# A minibinder against 4a-hydroxytetrahydrobiopterin dehydratase

The target was 4a-hydroxytetrahydrobiopterin dehydratase from Komagataella phaffii.

Target sequence: MKLTPSQLRTLPQALPKWKIIDNQLHRTLKFQSFEDTWGFLTKLAMRSHLMKHHPKIINCYTDVDIYLTTHDENGITELDTRLAKRIDKYVAE

Starting binder sequence: EEEEVEEEEVEGEGGVIIRVKAEYDSKSSKLRITLELSEDDLDKVKDEFVKVSMKMVMKMLRRFKVKSIKLVFDLDGEPFTIKMELER

All structures and effects described here were computed rather than measured, with each predicted complex judged at its binding interface.

## The binder's strands and tail

The first mutant, p.Glu85Lys in the binder's fifth strand, was a better predicted binder than the starting design and became the template for further mutations. Both glutamate and lysine hydrogen-bonded through their backbone to the target's Asn59 and Tyr61, while the binder's Val50 and Met84 lost some packing. The contacts did not explain the gain, though the charge reversal may have suited the surrounding surface.

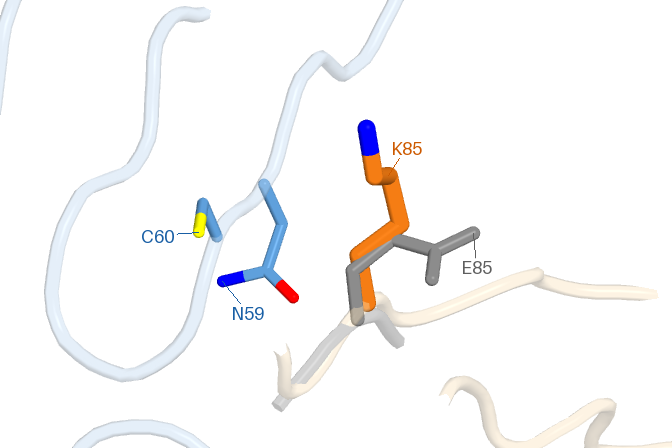
Mutation p.Glu85Lys near the target's Asn59 and Cys60, with the old side chain gray, the new one orange and target residues blue. In every panel, a dashed line is a polar contact in that particular model; only those that persist from model to model count as bonds in the text.

In the fourth strand, p.Ile69Ala underperformed in silico. Isoleucine had rested against the target's Phe34 and Trp38, whereas the alanine mutant could not be reliably placed on the target. A lone methyl group was probably too small to support that aromatic patch.

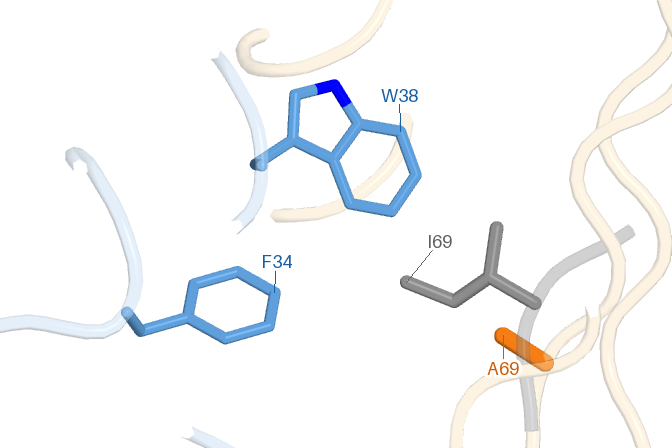
Mutation p.Ile69Ala beside the target's Phe34 and Trp38.

The third-strand mutation p.Leu35Ile was predicted to be neutral and was not kept. Neither isomer made lasting contact with the target, so moving the branch point presumably mattered little to the interface.

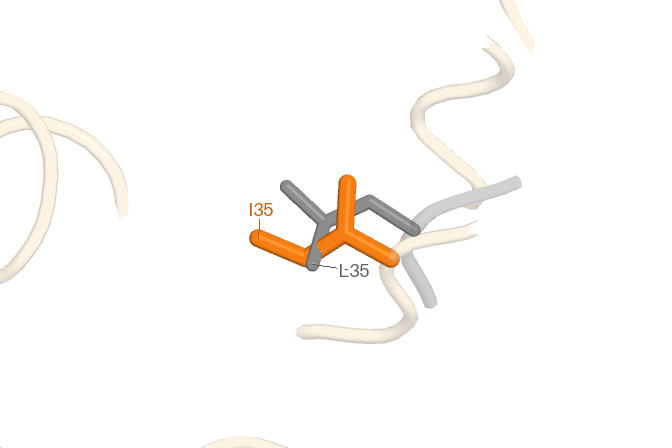
Mutation p.Leu35Ile, with no target residue near enough to be drawn.

Back in the fourth strand, p.Leu75Val performed about like the template, which stayed in place. Valine still reached the target's His49, suggesting that a shorter aliphatic group sufficed. Elsewhere, the binder's Ile33 met the target's Trp38, and its Lys85 traded a backbone hydrogen bond to Asn59 for contact with Cys60.

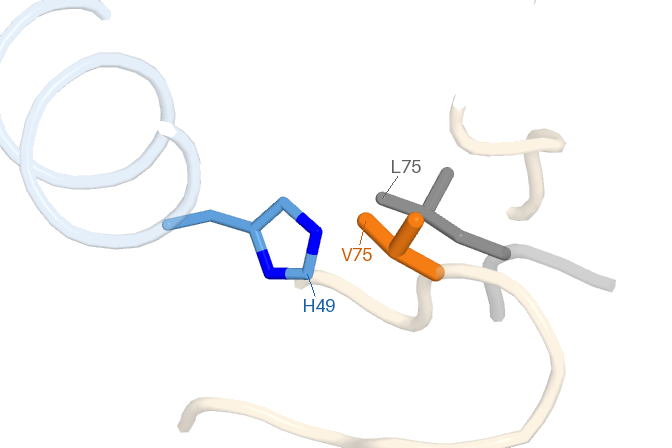
Mutation p.Leu75Val next to the target's His49.

At the binder's C-terminus, p.Arg88Asn had no appreciable predicted effect and was set aside. Arginine and asparagine each only grazed the target's Cys60, so neither length nor charge seemed important there in this template.

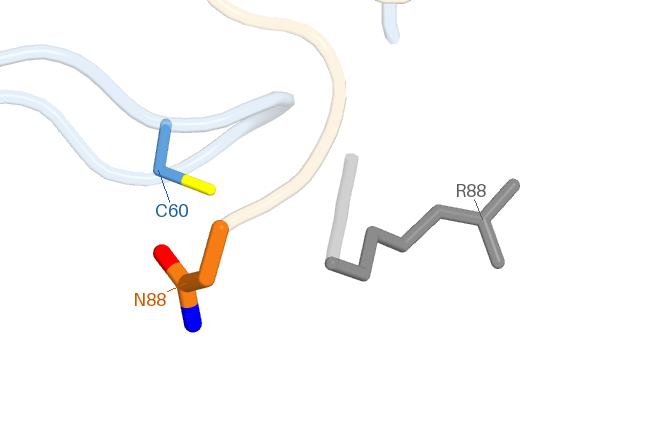
Mutation p.Arg88Asn near the target's Cys60, with the old binder superimposed on the new pose.

For p.Met84Gln, in the fifth strand, the predicted effect was negative. Methionine had lain against the target's Trp38 and Leu41. Glutamine kept Leu41, reached Phe34 and hydrogen-bonded to Asn59, but lost Trp38. The new bond apparently did not repay the cost of putting a polar amide in a largely hydrophobic site.

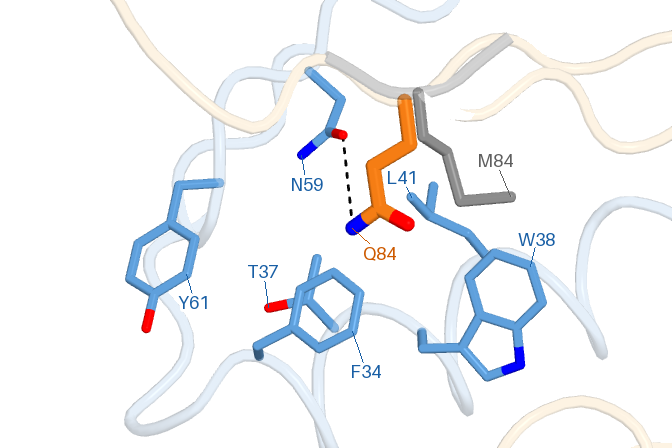
Mutation p.Met84Gln among the target's Phe34, Thr37, Trp38, Leu41, Asn59 and Tyr61.

## The face of the binder's helix

The helix mutant p.Met54Arg outperformed the template in silico and replaced it. Like methionine, arginine leaned on the target's Glu35 and Trp38, although the binder's Val57 and Met58 drew away from the target's Phe34. Arginine can offer a long nonpolar stem to an indole ring while bringing positive charge near a glutamate. That may explain the gain, but no salt bridge was seen.

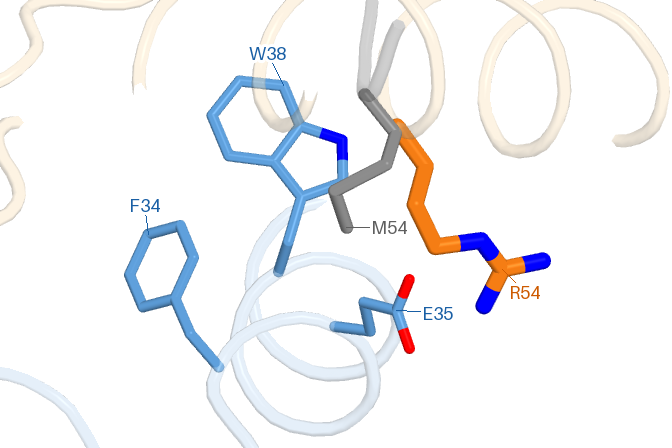
Mutation p.Met54Arg beside the target's Phe34, Glu35 and Trp38.

Toward the start of the helix, p.Leu42Val was a far poorer predicted binder. Leucine had touched the target's Met46, and valine touched both Met46 and Leu50. Other contacts appeared too, including a salt bridge from the binder's Asp43 to the target's Arg47. However, the binder's Glu39 lost its hold on the target's His49 and Lys52. Valine, shorter and less comfortable in a helix, may have shifted this end of the interface.

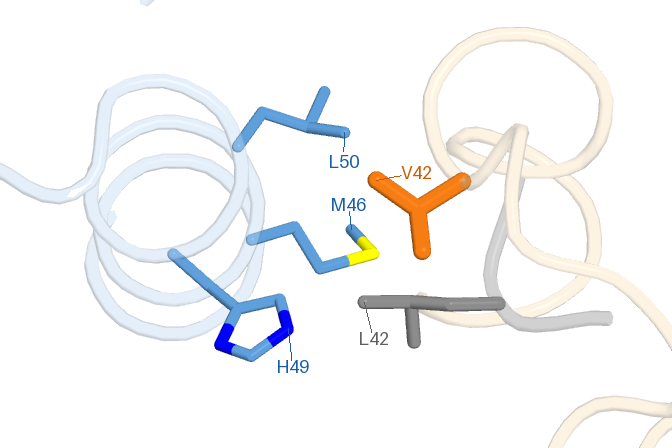
Mutation p.Leu42Val facing the target's Met46, His49 and Leu50.

Further along the helix, p.Val57Glu was predicted to be strongly deleterious. Valine had sat against the target's Trp38, and with glutamate no dependable binding arrangement emerged. Burying a carboxylate against an aromatic surface would cost it its surrounding water, a likely reason for the drop.

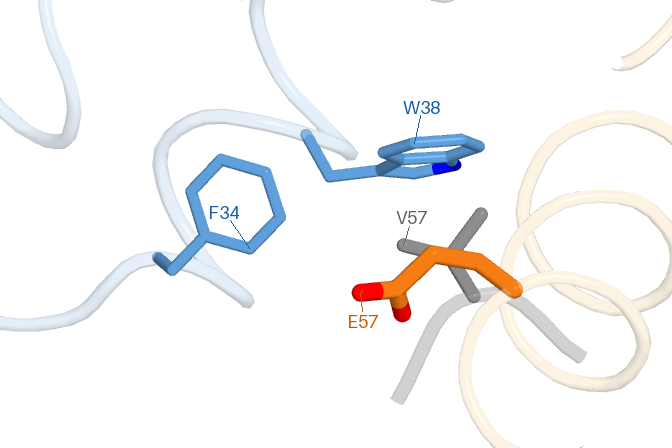
Mutation p.Val57Glu near the target's Phe34 and Trp38.

The mid-helix mutant p.Val50Met underperformed by a wide margin in silico. Valine had only brushed the target's Trp38, Gly39, Thr42, Lys43 and Met46. Methionine pressed on Lys43 and Met46, while the hydrogen bond from the binder's Glu39 to the target's His49 disappeared. The longer side chain may have wedged apart helices that needed to lie close.

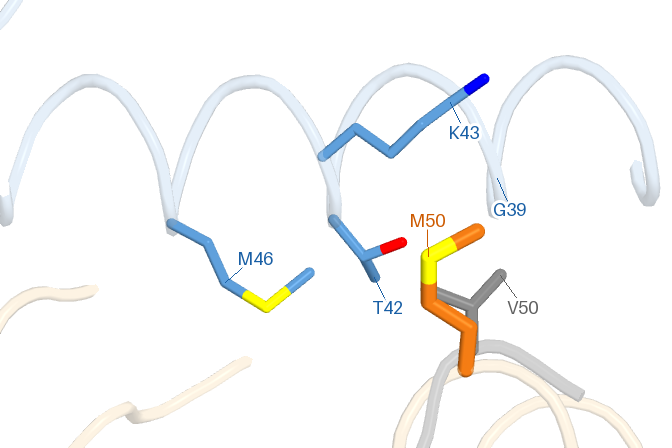
Mutation p.Val50Met opposite the target's Gly39, Thr42, Lys43 and Met46.

With p.Glu39Ser, at the start of the helix, the predicted effect was strongly negative. Glutamate had lain against the target's His49, hydrogen-bonded to it and formed a salt bridge with Lys52. Serine, short and uncharged, made no persistent contact. The binder's Phe80 gained contact with the target's His54, but this apparently could not replace the polar anchor.

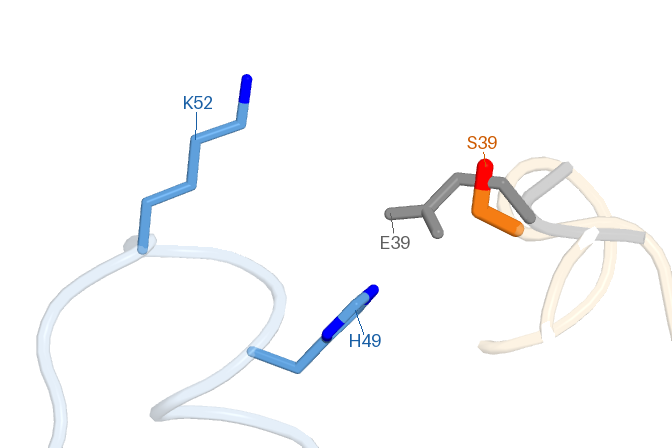
Mutation p.Glu39Ser near the target's His49 and Lys52.

## The periphery of the interface

In the binder's tail, p.Glu87Leu was a poorer predicted binder. Both side chains merely skimmed the target's Cys60, so the contacts offered no explanation. Leucine may simply have been left exposed where a polar residue was more suitable.

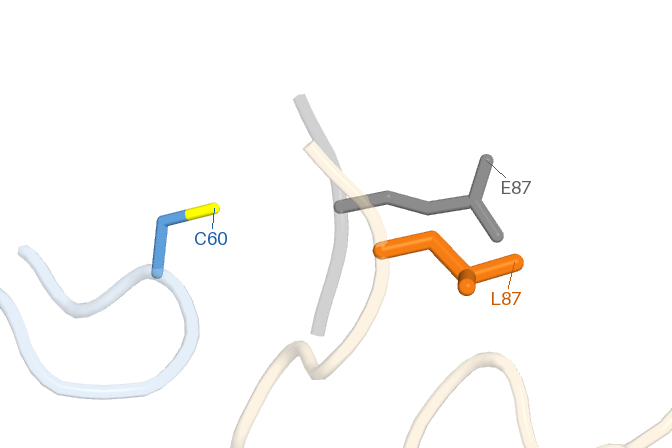
Mutation p.Glu87Leu near the target's Cys60.

The fifth-strand mutation p.Glu78Lys was predicted to be beneficial, and it joined Lys85 and Arg54 in the template. Neither glutamate nor lysine engaged the target consistently. Any reason was therefore indirect, perhaps longer-range electrostatics or a change in charge balance on the acidic binder.

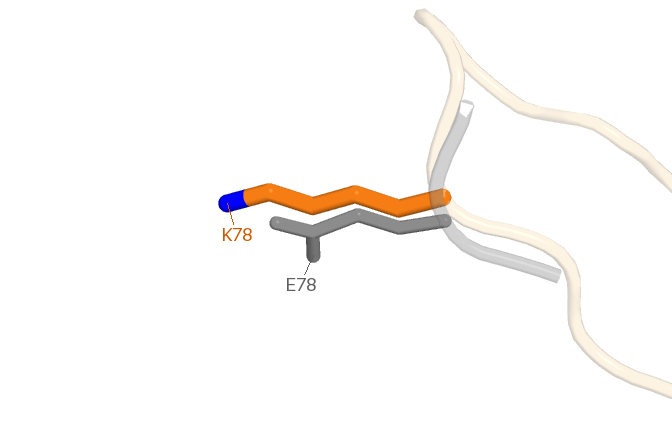
Mutation p.Glu78Lys, with no target residue within drawing distance.

## Packing along the target's helix

In the binder's helix, p.Phe49Leu gave a better predicted binder and was carried forward as the template. Phenylalanine had covered the target's Thr42 and Met46, whereas leucine kept only Met46. Meanwhile, the binder's Val50 and Phe73 settled onto Thr42 and its Phe80 onto Met46, although its Glu39 lost packing against the target's His49. Removing the ring seemed to let neighboring side chains fit more closely.

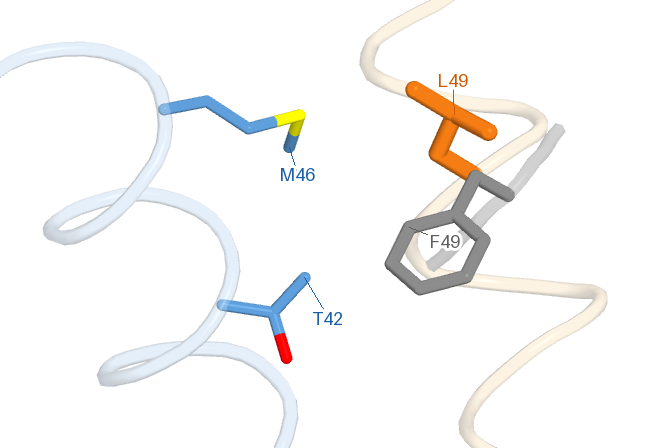
Mutation p.Phe49Leu against the target's Thr42 and Met46.

Near the end of the helix, p.Leu61Met underperformed in silico. Both residues contacted the target's Phe34, but the binder's Leu86 parted from the target's Tyr61. Branched leucine may have braced this corner better than flexible methionine.

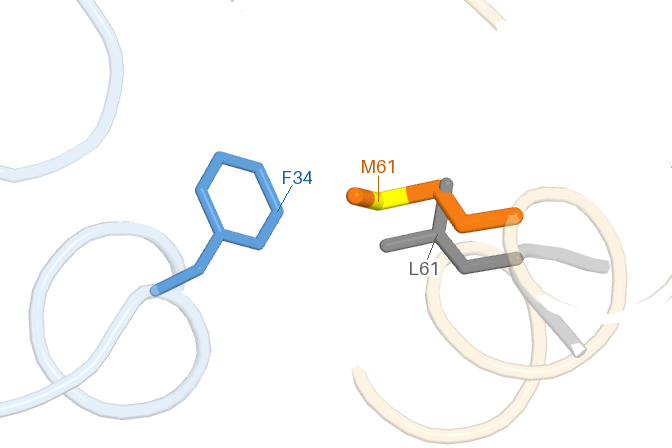
Mutation p.Leu61Met beside the target's Phe34.

Made in the template that now held Lys78 and Leu49, the helix mutation p.Leu42Val was predicted to be deleterious, though less severely than before. Valine retained leucine's contacts with the target's Met46 and Leu50, and the binder's Asp43 and Lys46 gained salt bridges to the target's Arg47 and Glu93. Yet the binder's Glu39 again lost its hydrogen bond to the target's His49, and its Leu49 and Leu71 lost packing. The repeated pattern suggested that leucine helped position the helix, and that extra salt bridges did not make up for its loss.

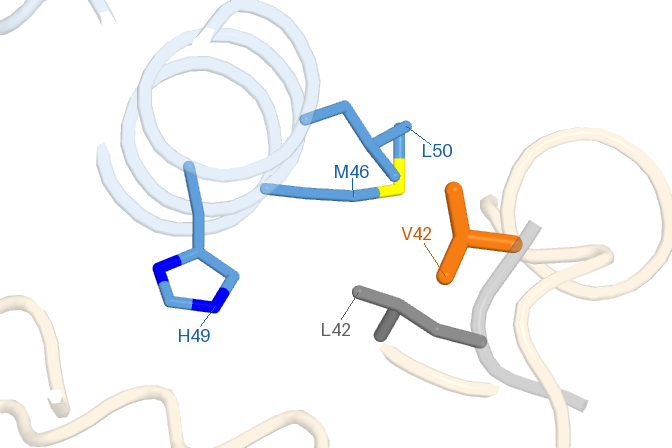
Mutation p.Leu42Val in the updated template, facing the target's Met46, His49 and Leu50.

In the fourth strand, p.Ile69Phe was a much poorer predicted binder. Isoleucine had nestled against the target's Phe34 and Trp38, but the phenylalanine mutant yielded no trustworthy complex. Since alanine had also fared poorly, this site appeared to select for size and shape, with a methyl too small and a ring too bulky.

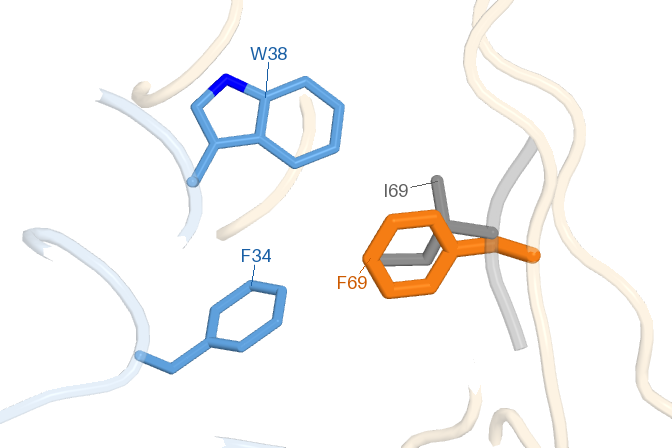
Mutation p.Ile69Phe beside the target's Phe34 and Trp38.

## What the target wants from a binder

The best design combined p.Phe49Leu, p.Met54Arg, p.Glu78Lys and p.Glu85Lys. It was a far better predicted binder than the starting design, and its interface was modelled with confidence.

Final binder sequence: EEEEVEEEEVEGEGGVIIRVKAEYDSKSSKLRITLELSEDDLDKVKDELVKVSRKMVMKMLRRFKVKSIKLVFDLDGKPFTIKMKLER

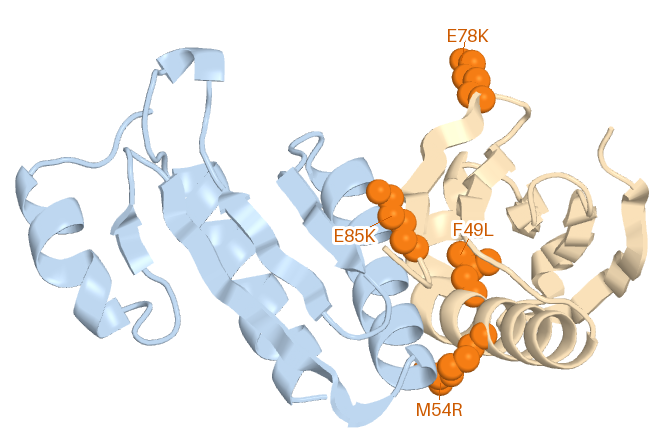
The final complex, with the target pale blue, the binder pale orange and the side chains that differ from the start as orange spheres.

The predictions favored closely fitted nonpolar side chains over the target's Phe34, Trp38 and Leu41, supplied by the binder's Val57, Leu61, Ile69 and Met84. At the rim of that patch, they preferred arginine at binder position 54, beside the target's Glu35. Around the target's Thr42, Met46 and Leu50, they favored leucine at binder positions 42 and 49 and a compact valine at 50, with the binder's Leu71, Phe73 and Phe80 completing the surface.

Polar contacts flanked this core. At one end, the predictions favored glutamate at binder position 39, hydrogen-bonded to the target's His49. At the other, the backbone of binder position 85 paired with the target's Asn59 and Tyr61. Lysine was preferred to glutamate there and at 78, for reasons the contacts left open, while binder positions 35, 75 and 88 tolerated the replacements tried.

The changes to avoid, according to the predictions, were charge or polarity at binder positions 57 and 84, a much smaller or larger residue at 69, methionine at 50 or 61, valine at 42, serine at 39 and leucine at 87. Overall, they favored a snug hydrophobic fit with its polar anchors intact over extra contacts gained at the expense of that fit.